# Editing an antibody against a Catenulispora cupin protein

The surface this antibody covered, on a cupin domain-containing protein from Catenulispora, was a stretch of beta strands edged by loops. It offered a mix of aromatic rings, methionines, charged side chains and exposed backbone. All structures and outcomes here were computed, so each statement about binding is a prediction rather than a measurement.

Target: MHVFNRSTAQASTTGAVEVVRWEQFQGADQLPFGGMWYSVAPGSSSAKDQHPDVELSLVLGGVAEVEAADGTITAVAAGSGFLLASNESHIVHNSSPDTPVVVFSAYWMPDGDPQNTETRER

Starting antibody Fv: VH: QVQLVQSGAEVKKPGASVKVSCKGSGYTFTSYFIHWVRQAPGQRLEWIGEIYAGAGYTRYNQKFKGRVTLTVDISASTAYMELSSLRSEDTAVYYCARSKQSSYYLDIWGQGTLVTVSS VL: DVVMTQSPLSLPVTPGEPASISCRSSQSVVLRMGVTYLNWYLQKPGQSPQLLIYGIFTRYSGVPDRFSGSGSGTDFTLKISRVEAEDVGVYYCMQVGPDSNTFGQGTKVEIK

A model of the two together, with the target as the first chain:
């Protein structure tokens, strides 16, 4: 059994966002997906993010205010999650004055659909 | 044992094209990206592009866009890099390497393929 | 275009001494959740490159703990706490970006 512990792991910080990537943990190479925890500091926002991976995000603490490309913001509270399609642009806002938003994300490339064998640029 | 094995050295004239192969074994080929990186004699490593073997998604270094095409043959567990309109400056060792995720680290590298472009 | 600049370009060392290699990007490049992905590779003489450090600070499997990575933003460092004879070769940083990946010029580490 391999235990992944966020509180003792190495984190990368950029502005108000802290990320703990799962590849640093022993056993993570067995996973069919990439994993991370991230947090957004109170009163702060992530940078705009966009990637070809499909992403499942589970809110572990606080309320994630997820902004879509069209500017629509959806609140996702702790205990709930959200699914981002391939290349779906997003920003995670945290309007709380004192509580960080904490999220677990799993991400993977879309399955090989025969209609998706065409080469694409990101 | 995880391996990437590349095709042999090539000698080409300016204006020709070259197609280098990279065969993966010992792992699930369709779950990884294949990257292409070159190194001209005495020069730094230069990233050319990547292809996701499972679905053919590609990303190219803008310097090579229009001259490079990355493809995969899933049934043969083989990736290909084709570089067209060759110039003498394209003389280099061409490496393939794999990564589990887009825009990430390259853990296993092929042995390299020397491509020489001379008149 | 992102330019990666390594310093020094040549680093003669005595075995047992520490070594430090700097890598600087011309602009901050961020990926997933605004974090920079920067890797270090070693190319030993006559060999393909091999991965040492990924994600700025994470050692790849089998890499000795005398190697460590650090940095943020545009400034990154690879340290070797005690250089050994087998550590000779050219060290490259590579910044991972949304549009392309960019290697530094390389730092040749050799025994003095």
């Amino acid at each position: 059994m391999h235990v992944f512990n966020r509180s003792t792991a190495q984190a990368s910080t950029t502005g108000a966002v802290e990320v703990v990537r799962w590849e640093q943990f022993q056993g993570a190479d067995q996973l069919p997906f990439g994993g991370m925890w991230y947090s957004v500091a109170p009163g702060s926002s992530s940078a705009k993010d966009q990637h070809p991976d499909v992403e499942l995000s589970l809110v572990l603490g606080g309320v994630a205010e997820v902004e879509a490309a069209d500017g629509t913001i959806t609140a996702v509270a702790a205990g709930s999650g959200f699914l981002l399609a391939s290349n779906e642009s997003h920003i995670v806002h945290n309007s709380s004055p004192d509580t960080p938003v904490v999220v677990f994300s799993a991400y993977w490339m879309p399955d090989g659909d025969p209609q998706n064998t065409e080469t694409r640029e990101r | 044992q995880v391996q990437l094995v590349q095709s042999g050295a090539e000698v080409k004239k300016p204006g020709a094209s070259v197609k280098v192969s990279c065969k993966g074994s010992g792992y699930t080929f369709t779950s990884y990206f294949i990257h292409w990186v070159r190194q001209a004699p005495g020069q730094r490593l230069e990233w050319i592009g990547e292809i996701y073997a499972g679905a053919g998604y590609t990303r190219y270094n803008q310097k090579f866009k229009g001259r490079v095409t990355l493809t995969v043959d899933i049934s043969a567990s083989t990736a290909y890099m084709e570089l067209s309109s060759l110039r003498s400056e394209d003389t280099a060792v061409y490496y393939c390497a794999r990564s589990k995720q887009s825009s990430y680290y390259l853990d296993i590298w092929g042995q390299g393929t020397l491509v020489t472009v001379s008149s | 275009d992102v330019v990666m600049t390594q310093s020094p370009l040549s680093l003669p060392v005595t075995p047992g001494e520490p070594a430090s290699i700097s890598c600087r990007s011309s602009q901050s490049v961020v990926l997933r959740m605004g974090v920079t992905y920067l890797n270090w590779y070693l190319q030993k003489p006559g060999q393909s490159p091999q991965l040492l450090i990924y994600g700025i600070f994470t050692r790849y499997s089998g890499v000795p703990d005398r190697f460590s990575g650090s940095g943020s933003g545009t400034d990154f460092t690879l340290k070797i706490s005690r250089v050994e004879a087998e550590d000779v070769g050219v060290y490259y940083c590579m910044q991972v970006g949304p549009d392309s990946n960019t290697f530094g010029q390389g730092t040749k580490v050799e025994i003095k």

Numbering runs sequentially along each chain, and antibody residues are marked heavy or light. Each round edited the best design so far, called the baseline, and was compared with it.

1. The opening edit was G to W at light position 55, in CDR-L2, where the glycine had no regular contact with the target. With this edit, the antibody was predicted to bind far more loosely. No reliable bound structure emerged, perhaps because the largest side chain could not fit where there had been none. The starting design remained the baseline.

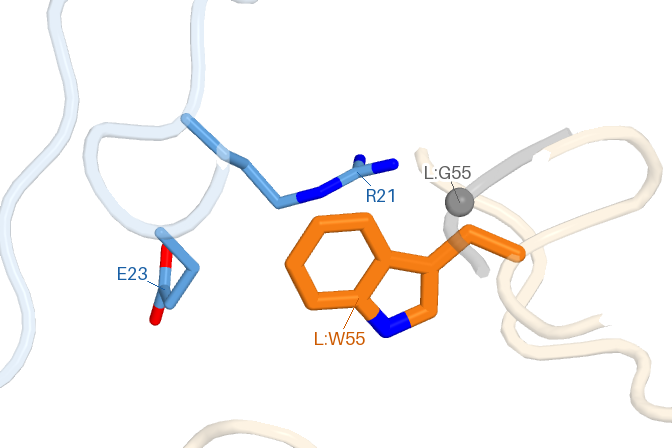
Light G to W at position 55 is shown near target R21 and E23, with the old residue gray, the new one orange and target residues blue. These views use one predicted model apiece and draw its polar contacts as dashes; the text goes by what most predictions agree on, which may be fewer bonds.

2. Next came Y to R at light position 37, in CDR-L1, where the tyrosine lay against target R21. The variant was expected to show much weaker binding and was dropped. It could not be placed confidently on the target, possibly because a ring that suited R21 had become a repelling positive charge.

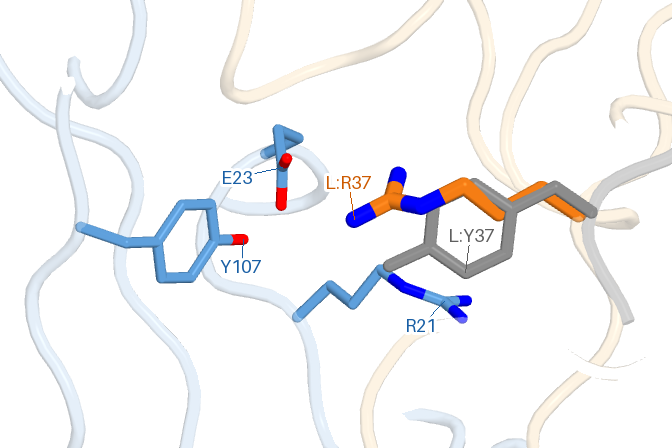
Light Y to R at position 37, with target R21, E23 and Y107.

3. This round tried F to Q at light position 57, a CDR-L2 ring resting across target Q10, A11 and S12. Given this edit, the model expected diminished binding. The bound arrangement was uncertain, but a flexible, polar glutamine plausibly covered that stretch less well than a flat ring. The phenylalanine stayed.

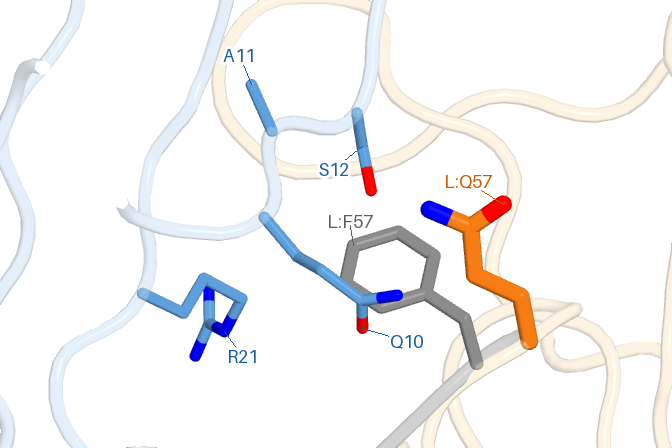
Light F to Q at position 57, with target Q10, A11, S12 and R21.

4. The edit Y to F at heavy position 52 removed the hydroxyl from a CDR-H2 ring touching target M109. As modeled, it appeared to leave binding essentially unaffected. Phenylalanine met the same methionine, suggesting that the ring was enough for this contact. The baseline kept its tyrosine.

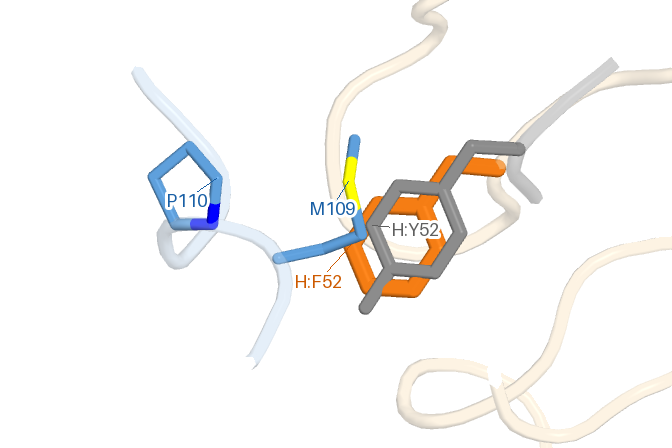
Heavy Y to F at position 52, with target M109 and P110.

5. In CDR-L2, T to I at light position 58 replaced a threonine that leaned on target Q24. Predicted binding stayed about where it was. Isoleucine reached target E23 as well as Q24, while light F57 lost touch with target A11, so gain and loss may have canceled. The edit was not kept.

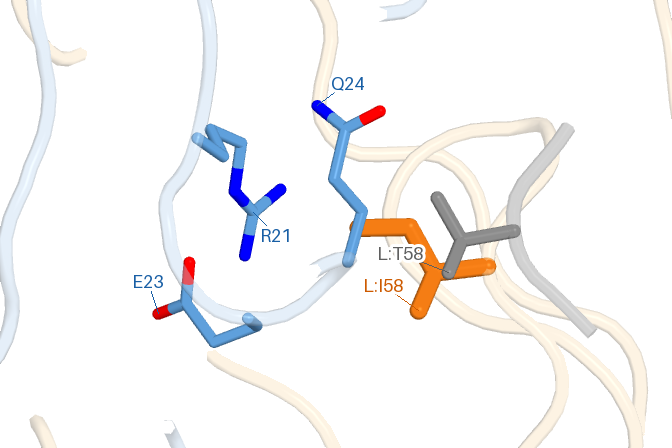
Light T to I at position 58, with target R21, E23 and Q24.

6. This round made M to Y at light position 33, in CDR-L1. The methionine nestled against target M36, Y38 and V92, and its backbone hydrogen-bonded to target D49. The edited antibody was predicted to bind more loosely. Tyrosine kept the hydrophobic neighbors and added hydrogen bonds to target E55 and H90, but the D49 bond was gone. Fitting a rigid ring may have displaced the loop backbone, and the methionine was retained.

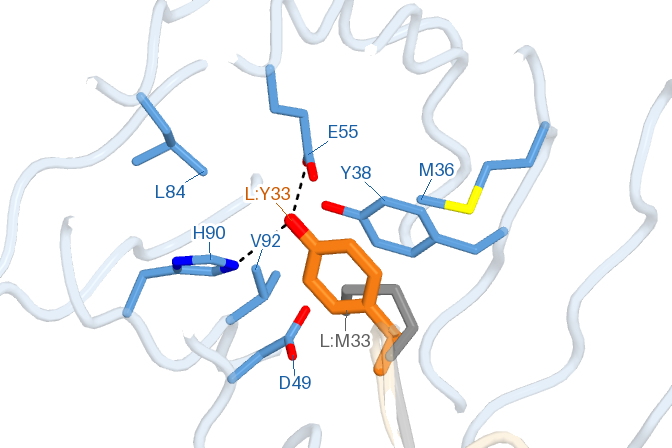
Light M to Y at position 33, with target M36, Y38, D49, E55, H90 and V92.

7. Two light edits came together, M to W at position 33 and F to H at position 57. The methionine sat by target M36, Y38 and V92, and the phenylalanine covered target Q10 through S12. The variant was expected to show far weaker binding and was discarded. No convincing complex formed in the model. Crowding by tryptophan and poorer coverage by histidine were both plausible, but their effects could not be separated.

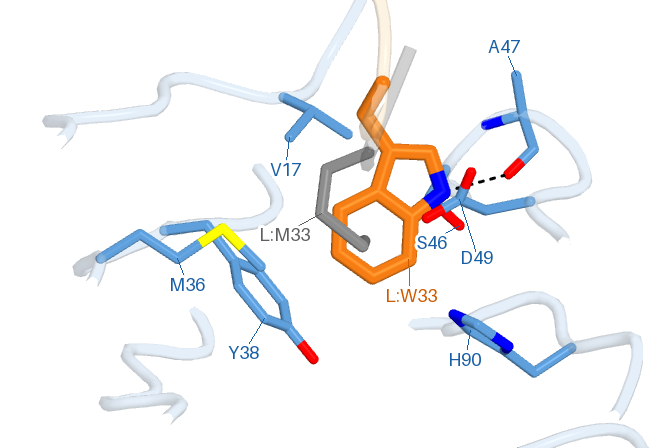
Light M to W at position 33, with target residues including M36, Y38, D49 and H90.

8. The edit V to Y at light position 35 enlarged a CDR-L1 residue touching target S12 and V19. Given this edit, the model expected largely unaltered binding. Tyrosine kept those neighbors and reached target R21, while some contacts elsewhere came and went. The site seemed to have room for a ring without rewarding one, so the baseline stood.

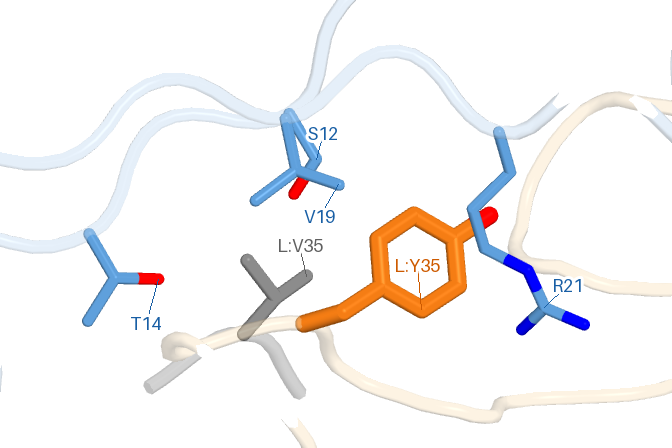
Light V to Y at position 35, with target S12, T14, V19 and R21.

9. In CDR-H3, S to G at heavy position 102 removed a side chain that only grazed target P52. In the model, this appeared to enhance binding. Glycine lay lightly against target E23, G34 and Y107, and neighboring heavy Q101 gained contact with target M109. Less bulk or greater backbone freedom probably let the loop settle. This became the baseline.

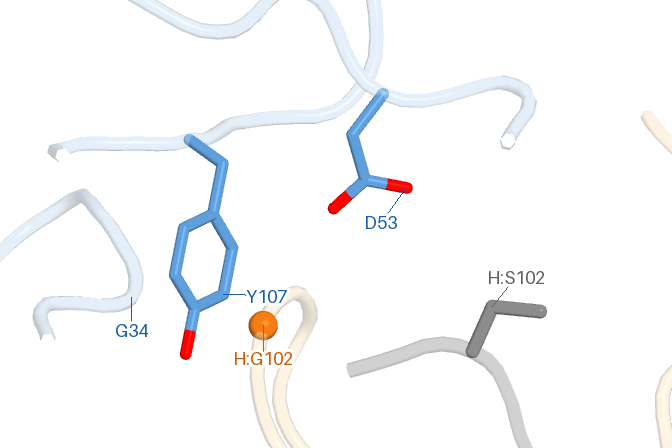
Heavy S to G at position 102, with the old antibody overlaid on the new pose near target G34, D53 and Y107.

10. This round paired K to S at heavy position 100 with M to R at light position 33. The CDR-H3 lysine hydrogen-bonded to the backbone of target D29 and L31, while the methionine touched target M36 and Y38 and bonded through its backbone to target D49. Predicted binding fell steeply, and no dependable pose remained. Serine was probably too short to replace lysine, and arginine may have brought charge into a greasy spot, though neither was tested alone. Both were dropped.

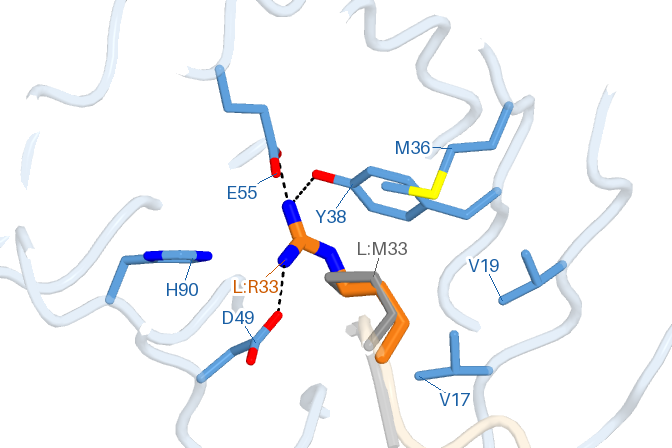
Light M to R at position 33, with target residues including M36, Y38, D49 and E55.

11. The light edits Y to F at position 37 and Y to A at position 54 followed. The first tyrosine rested on target R21, and the second, in the framework, touched target E23 and hydrogen-bonded to its backbone. This antibody was predicted to bind much like the baseline. Phenylalanine preserved the R21 contact, whereas alanine made no lasting one, suggesting that light Y54 was dispensable in this setting. Neither edit was carried forward.

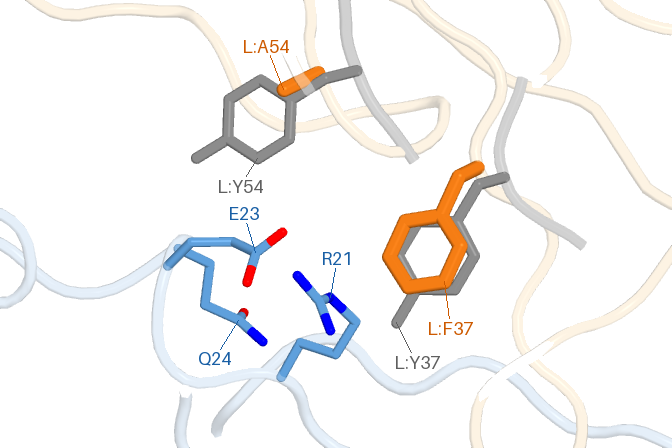
Light Y to F at position 37 and Y to A at position 54, with target R21, E23 and Q24.

12. The edit S to R at heavy position 103 replaced a CDR-H3 serine that merely brushed target E23. The variant was expected to show stronger binding. Arginine hydrogen-bonded to the backbone of target A28, L31 and F33. Its length and its donor-rich tip probably let it engage carbonyl oxygens beyond serine's reach. The edit joined the baseline.

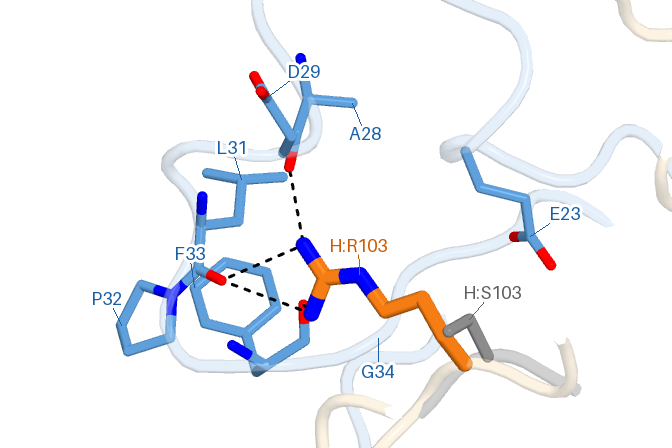
Heavy S to R at position 103, with target residues including E23, A28, L31 and F33.

13. This round combined A to S at heavy position 55 with V to L at light position 30. The CDR-H2 alanine skimmed target P110, D111 and G112, and the CDR-L1 valine had no consistent partner. Given this pair, the model expected improved binding. Serine skimmed the same residues, and leucine just reached target T14. New hydrogen bonds appeared elsewhere: heavy Y52 to target D111, heavy G54 to target G112 through their backbones, and light Y37 to target E23. The benefit seemed indirect and could not be assigned to either edit. Both entered the baseline.

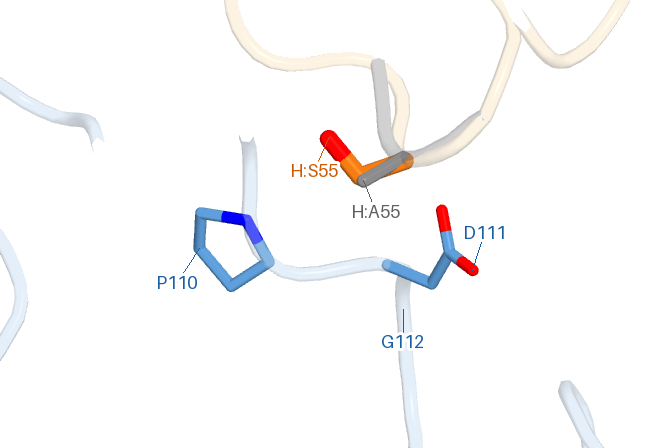
Heavy A to S at position 55, with target P110, D111 and G112.

14. The edit L to I at light position 30 moved the branch point of a side chain in faint contact with target T14. As modeled, it appeared to make little difference to binding. Isoleucine settled against target A47, suggesting that either shape could be accommodated. The leucine stayed.

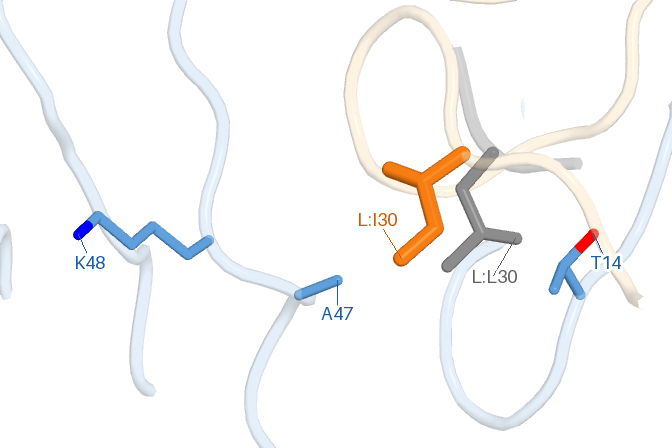
Light L to I at position 30, with target T14, A47 and K48.

15. Two heavy edits were made in CDR-H3, G to R at position 102 and Y to A at position 105. The glycine lightly touched target G34, D53 and Y107, and the tyrosine grazed target E23. Predicted binding dropped sharply. Arginine met target Y107 and formed a salt bridge with target D53, while alanine had no stable contact. However, heavy R103 lost its bonds to target L31 and F33, as did heavy G54 to target G112. Bulk at position 102 may have pushed the loop out of place, though losing the tyrosine could also have mattered. The baseline held.

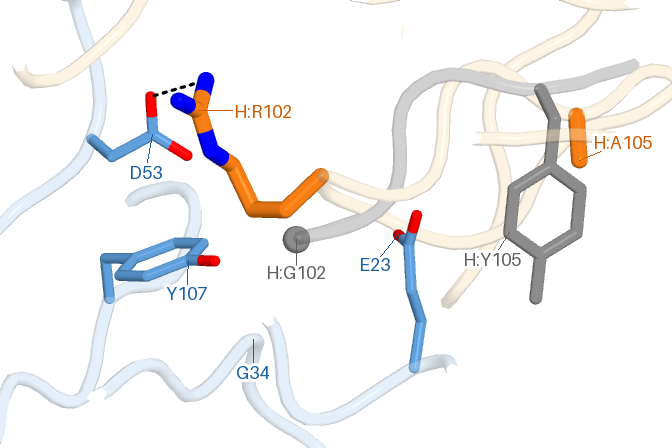
Heavy G to R at position 102 and Y to A at position 105, with target E23, G34, D53 and Y107.

16. The edit R to Q at heavy position 103 replaced the arginine bonded to the backbone of target A28, L31 and F33. This antibody was predicted to bind more loosely. Glutamine found no steady partner, and light M33 and Y37 lost hydrogen bonds to target D49 and E23, respectively. Like serine, it probably lacked the reach and charge for this site. The arginine stayed.

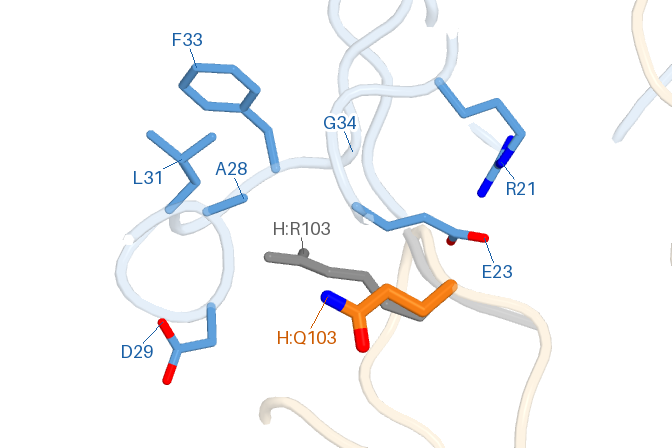
Heavy R to Q at position 103, with target residues including A28, D29, L31 and F33.

17. In CDR-H1, F to A at heavy position 33 removed a ring pressed against target M109. The variant was expected to show weaker binding. Alanine fell short of the target, and heavy Y52, G54 and Q101 lost hydrogen bonds to target D111, G112 and P32, respectively. The ring may have steadied the surrounding loops, and it was retained.

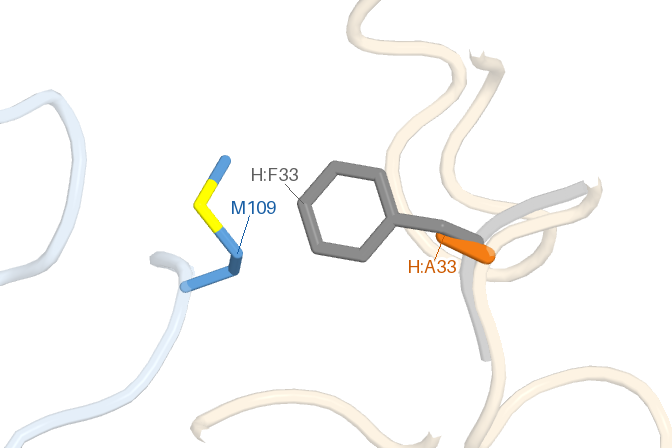
Heavy F to A at position 33, with target M109.

The best design was the one from round 13, predicted to bind far better than the start. It carried heavy A to S at position 55, heavy S to G at position 102, heavy S to R at position 103 and light V to L at position 30.

Final design: VH: QVQLVQSGAEVKKPGASVKVSCKGSGYTFTSYFIHWVRQAPGQRLEWIGEIYAGSGYTRYNQKFKGRVTLTVDISASTAYMELSSLRSEDTAVYYCARSKQGRYYLDIWGQGTLVTVSS VL: DVVMTQSPLSLPVTPGEPASISCRSSQSVLLRMGVTYLNWYLQKPGQSPQLLIYGIFTRYSGVPDRFSGSGSGTDFTLKISRVEAEDVGVYYCMQVGPDSNTFGQGTKVEIK

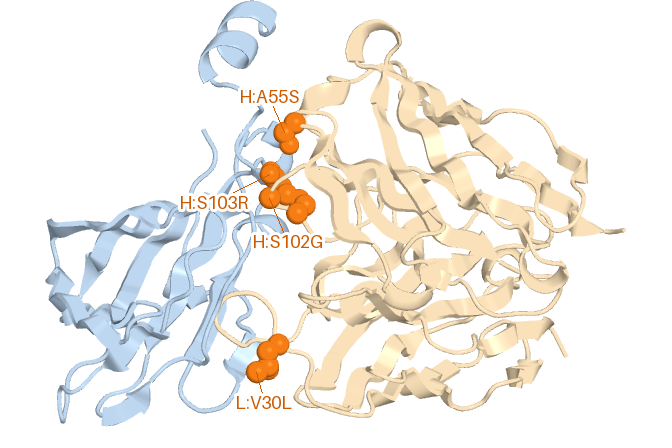
The whole final complex, with the target pale blue, the antibody pale orange and side chains that differ from the start as orange spheres.

On the light chain, the predictions favored a flexible, hydrophobic methionine at position 33 against target M36, Y38 and V92, and aromatic rings at positions 37 and 57 against target R21 and the Q10 region. Light R32 formed salt bridges with target D53 and E55, although no edit tested it. Light positions 35, 54 and 58 appeared more forgiving.

On the heavy chain, they favored a ring at position 33 against target M109, with either tyrosine or phenylalanine alongside at position 52. In CDR-H3 they favored glycine at position 102 and long, positive side chains reaching the target's backbone: arginine at position 103 and, less certainly, lysine at position 100.

The predictions argued against bulk at light position 55, positive charge at light position 37, large rings at light position 33 and probably bulk at heavy position 102. They also gave reason to distrust a new side-chain bond that came at the cost of existing backbone hydrogen bonds.